Engineer: The target is a peptidyl-prolyl cis-trans isomerase from Rhodothermales: MRKSLFLLPLLLLFAACDATDSDVASANSTVTVNYTGTLEDGTVFDQAQGATFNLAQTIPGFRDGVAGMRIGEQRTFVVPPEQGYGAQGVPGTIPPNATLTFEVELVDVL

The starting design is a 70-residue minibinder: SREREELNEKLKRSIGRLLKKGITEPRVFEAFLMFYQEWAEEHGEEYTEDEIREIFEEFIEEVREALAQQ

Predicted complex (target, then binder):
């Protein structure tokens, strides 16, 4: 366990670096999004405001659809079953071989 | 260190963006906690959630004060 040796840090404002961290999500970014996921029949199977994900741990279609988005961008993309939940689906929630549609707003990239 | 300073600046900027979008403080903390734990693991460090919350509370206070001066 490492701790700071000094408890009185100088107050640092965000100014000198000016290099914003990437405003563009990559396939392994941790992102905060607002999103809605729908089935072909329009059923919302998932939805959240301010949800945080590590994209590397999401289904490939979501990861690939969000990768390349800029902060503030809204994007709608379609995920075929082979990039989603495949033939298994998610019992009770996503049927087998479902095509998914996501509407996503990228709020932040960490 | 320089790497630590870059992390701190990134996190404060992130907190600011989330607050400006109206994301609730508990959700902002969830994002902070998730990222901080991943960063710490990558760098061979361990922090308890309580330790991370103390850091978060310092950062969010600094961010709120900076936003109030705008």
């Amino acid at each position: 366990m490492r701790k700071s040796l000094f408890l009185l840090p100088l107050l640092l404002l965000f100014a000198a670096c000016d290099a914003t961290d990437s405003d563009v999500a990559s396939a392994n970014s941790t992102v905060t999004v607002n999103y809605t996921g729908t089935l072909e029949d329009g059923t919302v199977f998932d939805q959240a405001q301010g949800a945080t994900f590590n994209l590397a741990q999401t289904i490939p279609g979501f990861r690939d659809g969000v990768a390349g988005m800029r902060i503030g961008e809204q994007r709608t993309f379609v995920v075929p079953p082979e990039q989603g939940y495949g033939a298994q689906g998610v019992p009770g929630t996503i049927p087998p071989n479902a095509t998914l549609t996501f509407e996503v707003e990228l709020v932040d990239v960490l | 260190s320089r790497e630590r300073e870059e992390l701190n600046e990134k996190l404060k900027r992130s907190i600011g963006r989330l607050l400006k979008k109206g994301i609730t403080e508990p959700r902002v903390f969830e994002a902070f906690l998730m990222f901080y734990q991943e960063w710490a693991e990558e760098h061979g460090e361990e922090y308890t959630e309580d330790e991370i919350r103390e850091i978060f509370e310092e950062f969010i206070e600094e961010v709120r004060e900076a936003l109030a001066q705008q």

How does it sit on the target?

Analyst: This three-helix binder has no reliably predicted pose. All structures and effects on binding here are computed, not measured.

Engineer: What do the binder mutations S14->F and A31->V do?

Analyst: These sit in helices 1 and 2, with no established partners. The mutant scores below the start, and its placement is too uncertain to say why.

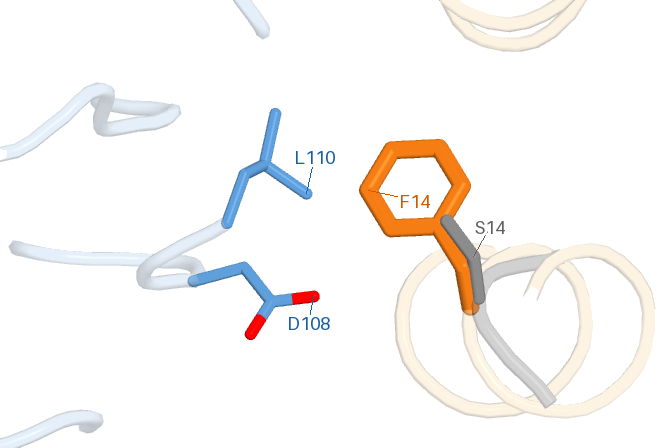
S14->F near target D108 and L110, with the old side chain gray, the new one orange and target residues blue. In every panel, a dashed line is a polar contact in that particular model; only those that persist from model to model count as bonds in the text.

Engineer: And K10->E with L18->I?

Analyst: Neither helix 1 residue has known contacts. Reversing a charge and reshaping a hydrophobic side chain comes out behind in the prediction, still without a settled pose.

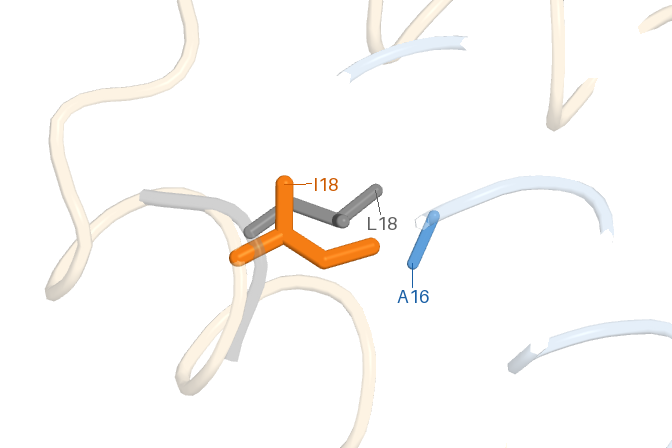
L18->I near target A16.

Engineer: What about S14->L with L18->K?

Analyst: This moves a leucine one turn along the unplaced helix 1 and adds a charge. It scores below the start, with no dependable contacts to interpret.

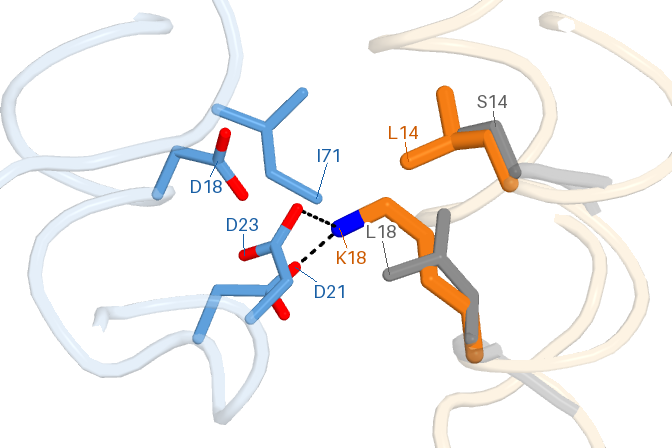
L18->K and S14->L with target D18, D21, D23 and I71.

Engineer: How about R17->Y, R27->L and M34->Y?

Analyst: These span helices 1 and 2, again without defined partners. The mutant, two positive charges poorer, falls behind in the prediction and remains unplaced.

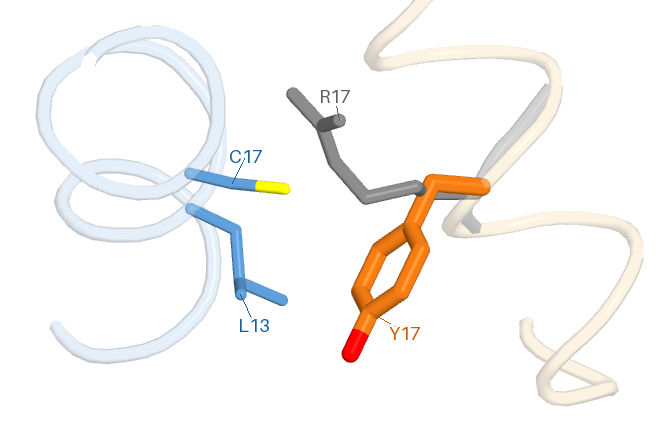
R17->Y near target L13 and C17.

Engineer: And E9->N with R17->L?

Analyst: Both remove helix 1 charges whose partners are unknown. This scores below the start too, and no clear pose explains it.

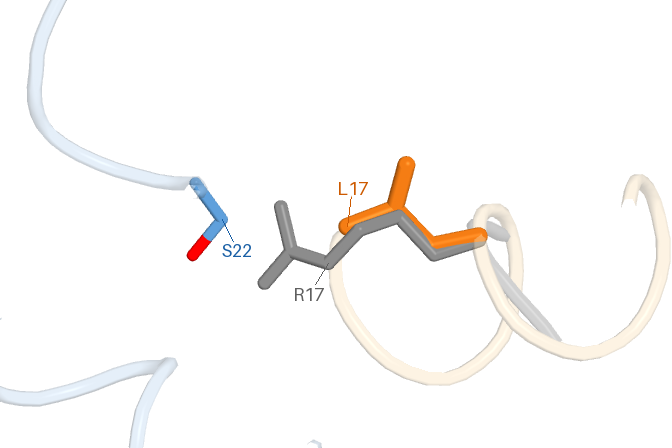
R17->L near target S22.

Engineer: What happens with F35->Y and E62->W?

Analyst: They lie in helices 2 and 3, with no contacts to go on. The mutant comes out far ahead in the prediction and becomes the incumbent. A pose emerges, with Y35 against target L110 and W62 making no lasting contact. Tyrosine's hydroxyl may suit this partly polar surface, though the pair's effects can't be separated.

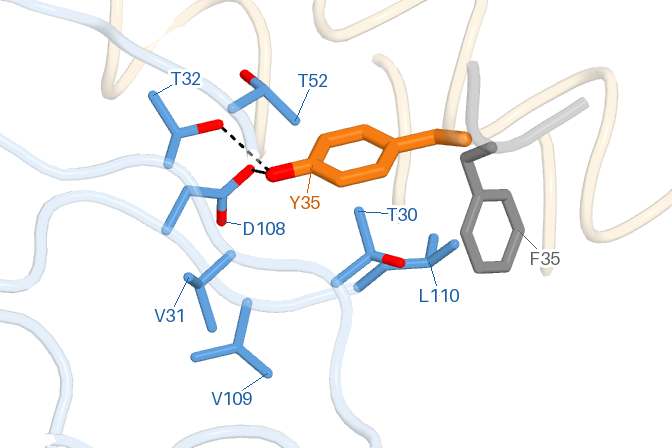
F35->Y among target T30, T32, T52 and L110.

Engineer: From there, A31->S and Q37->R?

Analyst: In helix 2, A31 rests on target T52, while Q37 has no steady partner. The pair scores above the incumbent and is kept. S31 stays against T52 and hydrogen-bonds to target T32, whose backbone now bonds to binder Y35. These bonds may outweigh binder K21 losing its packing on target V107. R37 stays unengaged.

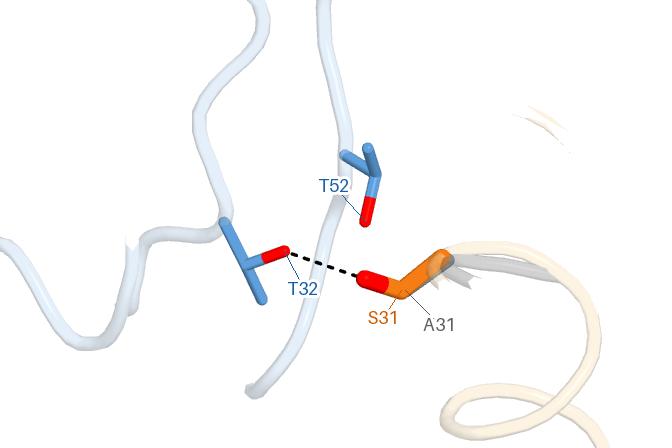
A31->S beside target T32 and T52.

Engineer: What of L11->F with K21->E?

Analyst: In helix 1, L11 grazes target L110 and K21 forms a salt bridge with target E105. The mutant lands far behind in the prediction and loses its reliable pose. Facing E105 with another acid probably causes repulsion, although the bulkier F11 could also contribute.

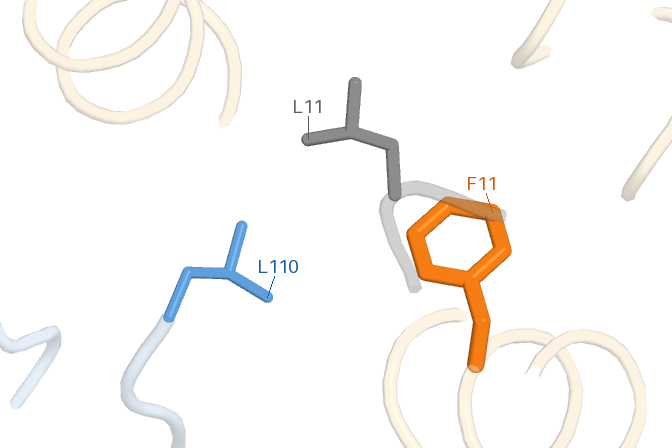
L11->F near target L110.

Engineer: And R17->F with I23->F?

Analyst: R17 lies against target I71 and forms a salt bridge with target D108, while I23, in a loop, rests on target G50. This scores far below the incumbent, with no trustworthy pose. Phenylalanine cannot replace the charge pair, and a ring may fit poorly against G50.

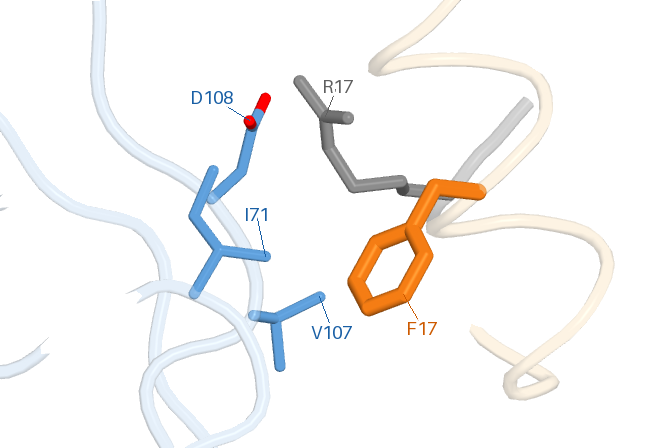
R17->F with target I71, V107 and D108.

Engineer: How do M34->I and F56->Y fare?

Analyst: M34 lies across target T30, T52 and F53, and F56, in helix 3, has no regular partner. The mutant comes out ahead in the prediction and takes over. I34 keeps only T52 and Y56 gains nothing, so the contacts don't explain the improvement.

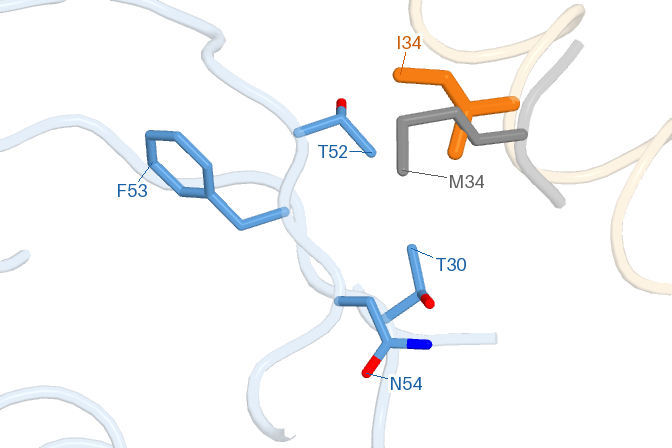
M34->I with target T30, T52, F53 and N54.

Engineer: What about G22->K, Y35->K and W39->F?

Analyst: Y35 packs against target T30, T52 and L110 and hydrogen-bonds to target T32. G22 in the loop and W39 in helix 2 have no steady target contacts. The result scores far below the incumbent, and the pose becomes uncertain. Losing Y35's contacts could matter, but so could disturbing the binder's fold by replacing a flexible glycine or a large tryptophan.

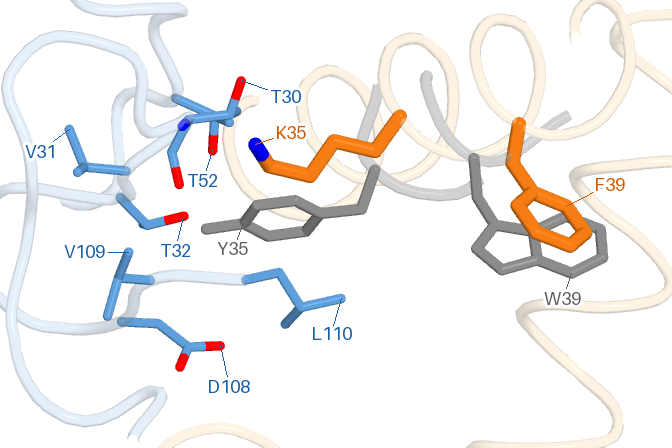
Y35->K and W39->F with target T30, T32, T52 and L110.

Engineer: And K10->R with E38->H?

Analyst: K10 touches target L110, and E38, in helix 2, hydrogen-bonds to target T30 and N54. The mutant trails the incumbent in the prediction. R10 keeps L110 and adds a salt bridge to target D21, but H38 loses the glutamate's contacts, which is the likelier cost.

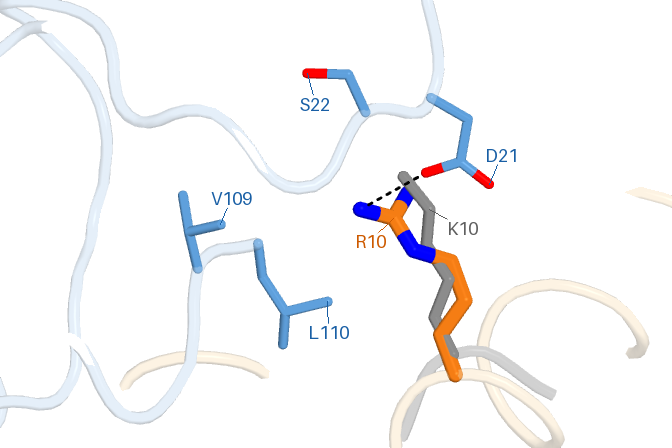
K10->R with target D21, V109 and L110.

Engineer: What do T24->S, S31->A and W62->E do?

Analyst: Only S31 engages the target, hydrogen-bonding to its T32 and T52. The mutant scores about level, so the incumbent stays. A31 still rests on T52, but the serine's bonds disappear, as does binder Y35's bond to the T32 backbone. Neither those bonds nor W62 seems essential here.

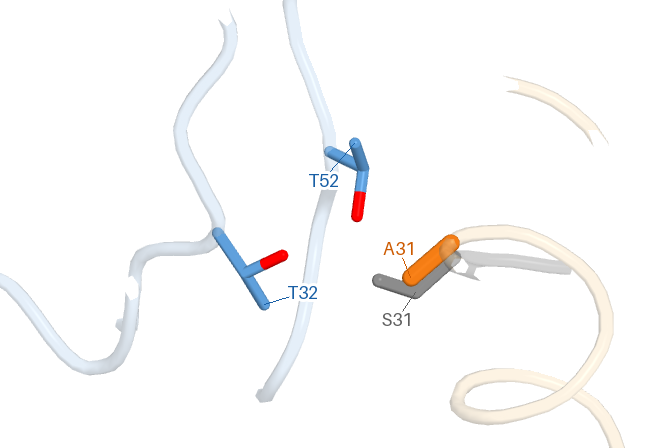
S31->A beside target T32 and T52.

Engineer: Suppose K10->R, S31->A and Y35->K come together?

Analyst: Beforehand, K10 touches target L110, S31 bonds to target T32 and T52, and Y35 spans those residues and target T30. The combination comes out ahead in the prediction and is carried forward.

The pose shifts. R10 and K35 both pack against L110 and hydrogen-bond to the target backbone, at V109 and L110 respectively, while A31 rests on T52. Binder L18 and E38 lose their packing on target D108 and T30. Long, positive side chains plausibly suit the target's C-terminal end. Each mutation also appears in an earlier mutant that fails to advance, so context evidently matters.

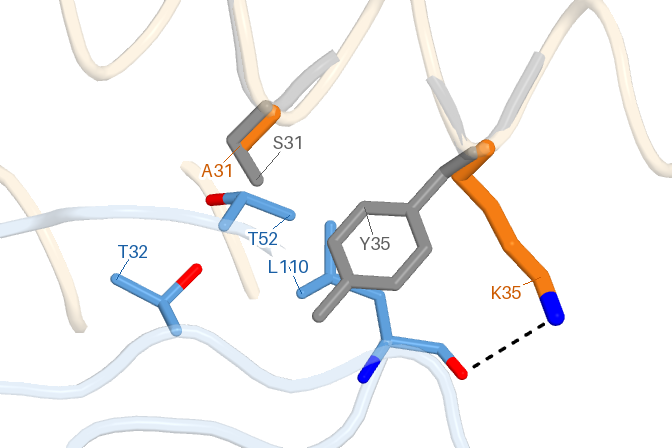
Y35->K and S31->A with target T32, T52 and L110.

Engineer: What about L18->E with R27->K?

Analyst: L18 packs against target T32 and V107, while R27, in helix 2, just brushes target A48 through A51. The mutant scores far below the incumbent and has no dependable pose. The likelier cause is a carboxylate on a hydrophobic contact, close to the target's acidic D108.

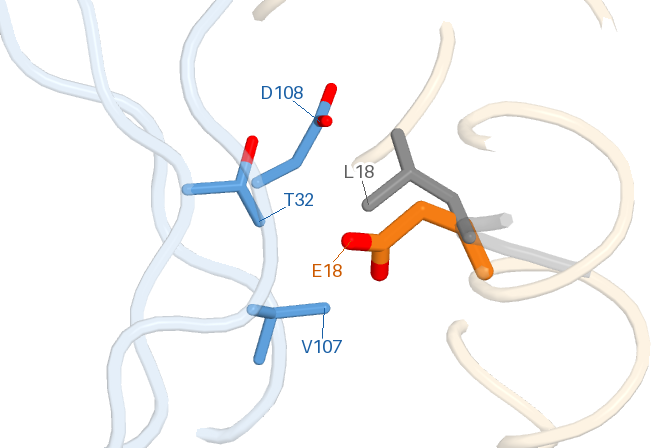
L18->E with target T32, V107 and D108.

Engineer: And G16->R with K21->H?

Analyst: G16, in helix 1, has no steady partner, while K21 pairs with target E105 and lies against target V107. The prediction is essentially a tie, and the incumbent remains. In a shifted pose, R16 stays unengaged, while H21 hydrogen-bonds to E105 and keeps V107. A hydrogen-bond donor may therefore suffice here.

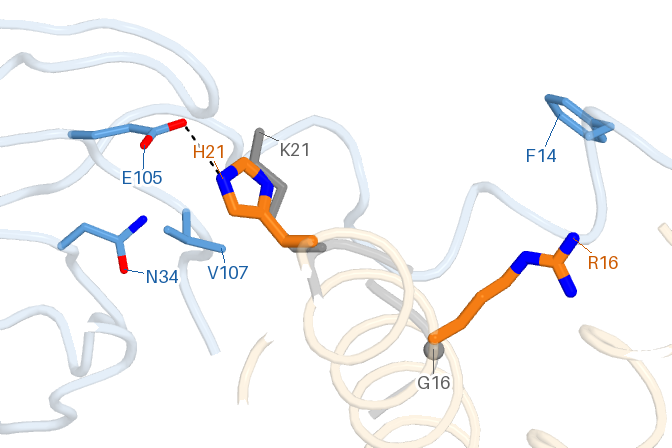
K21->H and G16->R with target F14, N34, E105 and V107.

Engineer: How about A31->S with K35->R?

Analyst: A31 sits on target T52, and K35 holds target L110. This pair falls behind in the prediction. The pose moves, with S31 bonding to target T32 and T52, and R35 bonding to target T30 and T32 while still touching L110. Binder I23 and E38 gain packing too. However, the bond to the L110 backbone goes, as does binder R17's packing on target D108, and those losses may outweigh the gains.

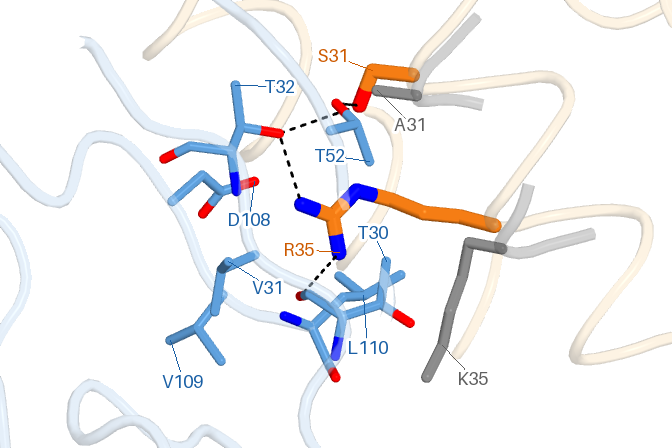
K35->R and A31->S with target T30, T32, T52 and L110.

Engineer: And R13->Y with I23->Q?

Analyst: R13, in helix 1, has no lasting contact, and I23 rests on target G50. The mutant scores far below the incumbent. In a shifted pose, Q23 only skims target T32 and G50. Y13 meets target L12, binder L18 reaches target D108, and binder R27 bonds to the backbone of target Q49 and G50. These additions apparently don't compensate, perhaps because the loop needs isoleucine's compact hydrophobic contact.

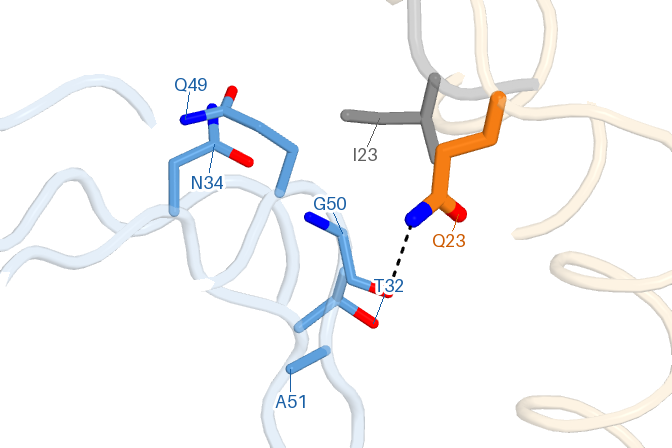
I23->Q with target T32, Q49, G50 and A51.

Engineer: Which design is best overall?

Analyst: The incumbent, carrying K10->R, M34->I, F35->K, Q37->R, F56->Y and E62->W, scores far above the start and has a confidently predicted interface. Its sequence is: SREREELNERLKRSIGRLLKKGITEPRVFEAFLIKYREWAEEHGEEYTEDEIREIYEEFIEWVREALAQQ

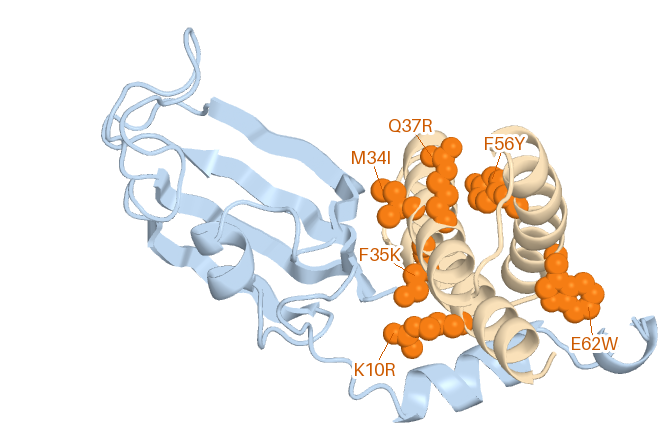
The final complex, with the target pale blue, the binder pale orange and side chains that differ from the start as orange spheres.

Engineer: What does this target want from a binder?

Analyst: The predictions favor two helices lying across its strands, with positive side chains facing its acids and its chain end. On helix 1, R17 pairs with target D108, which also accepts a hydrogen bond from binder S14. Position 21 suits a donor for target E105, either lysine or histidine. Binder R10 and K35 pack against target L110 and bond to the backbone there or at V109.

Aliphatic side chains supply the central packing: binder L18 on target T32 and V107, I23 on target G50, and A31 and I34 on target T52. Serine can also serve at binder position 31, depending on context. Binder E38 adds hydrogen bonds to target T30 and N54.

The predictions argue against acids at binder positions 18 and 21, against phenylalanine or glutamine at 23, and against giving up R17 or E38. Each warning rests on mutations made in combination, so individual blame is inferred. Extra hydrogen bonds alone don't guarantee stronger predicted binding.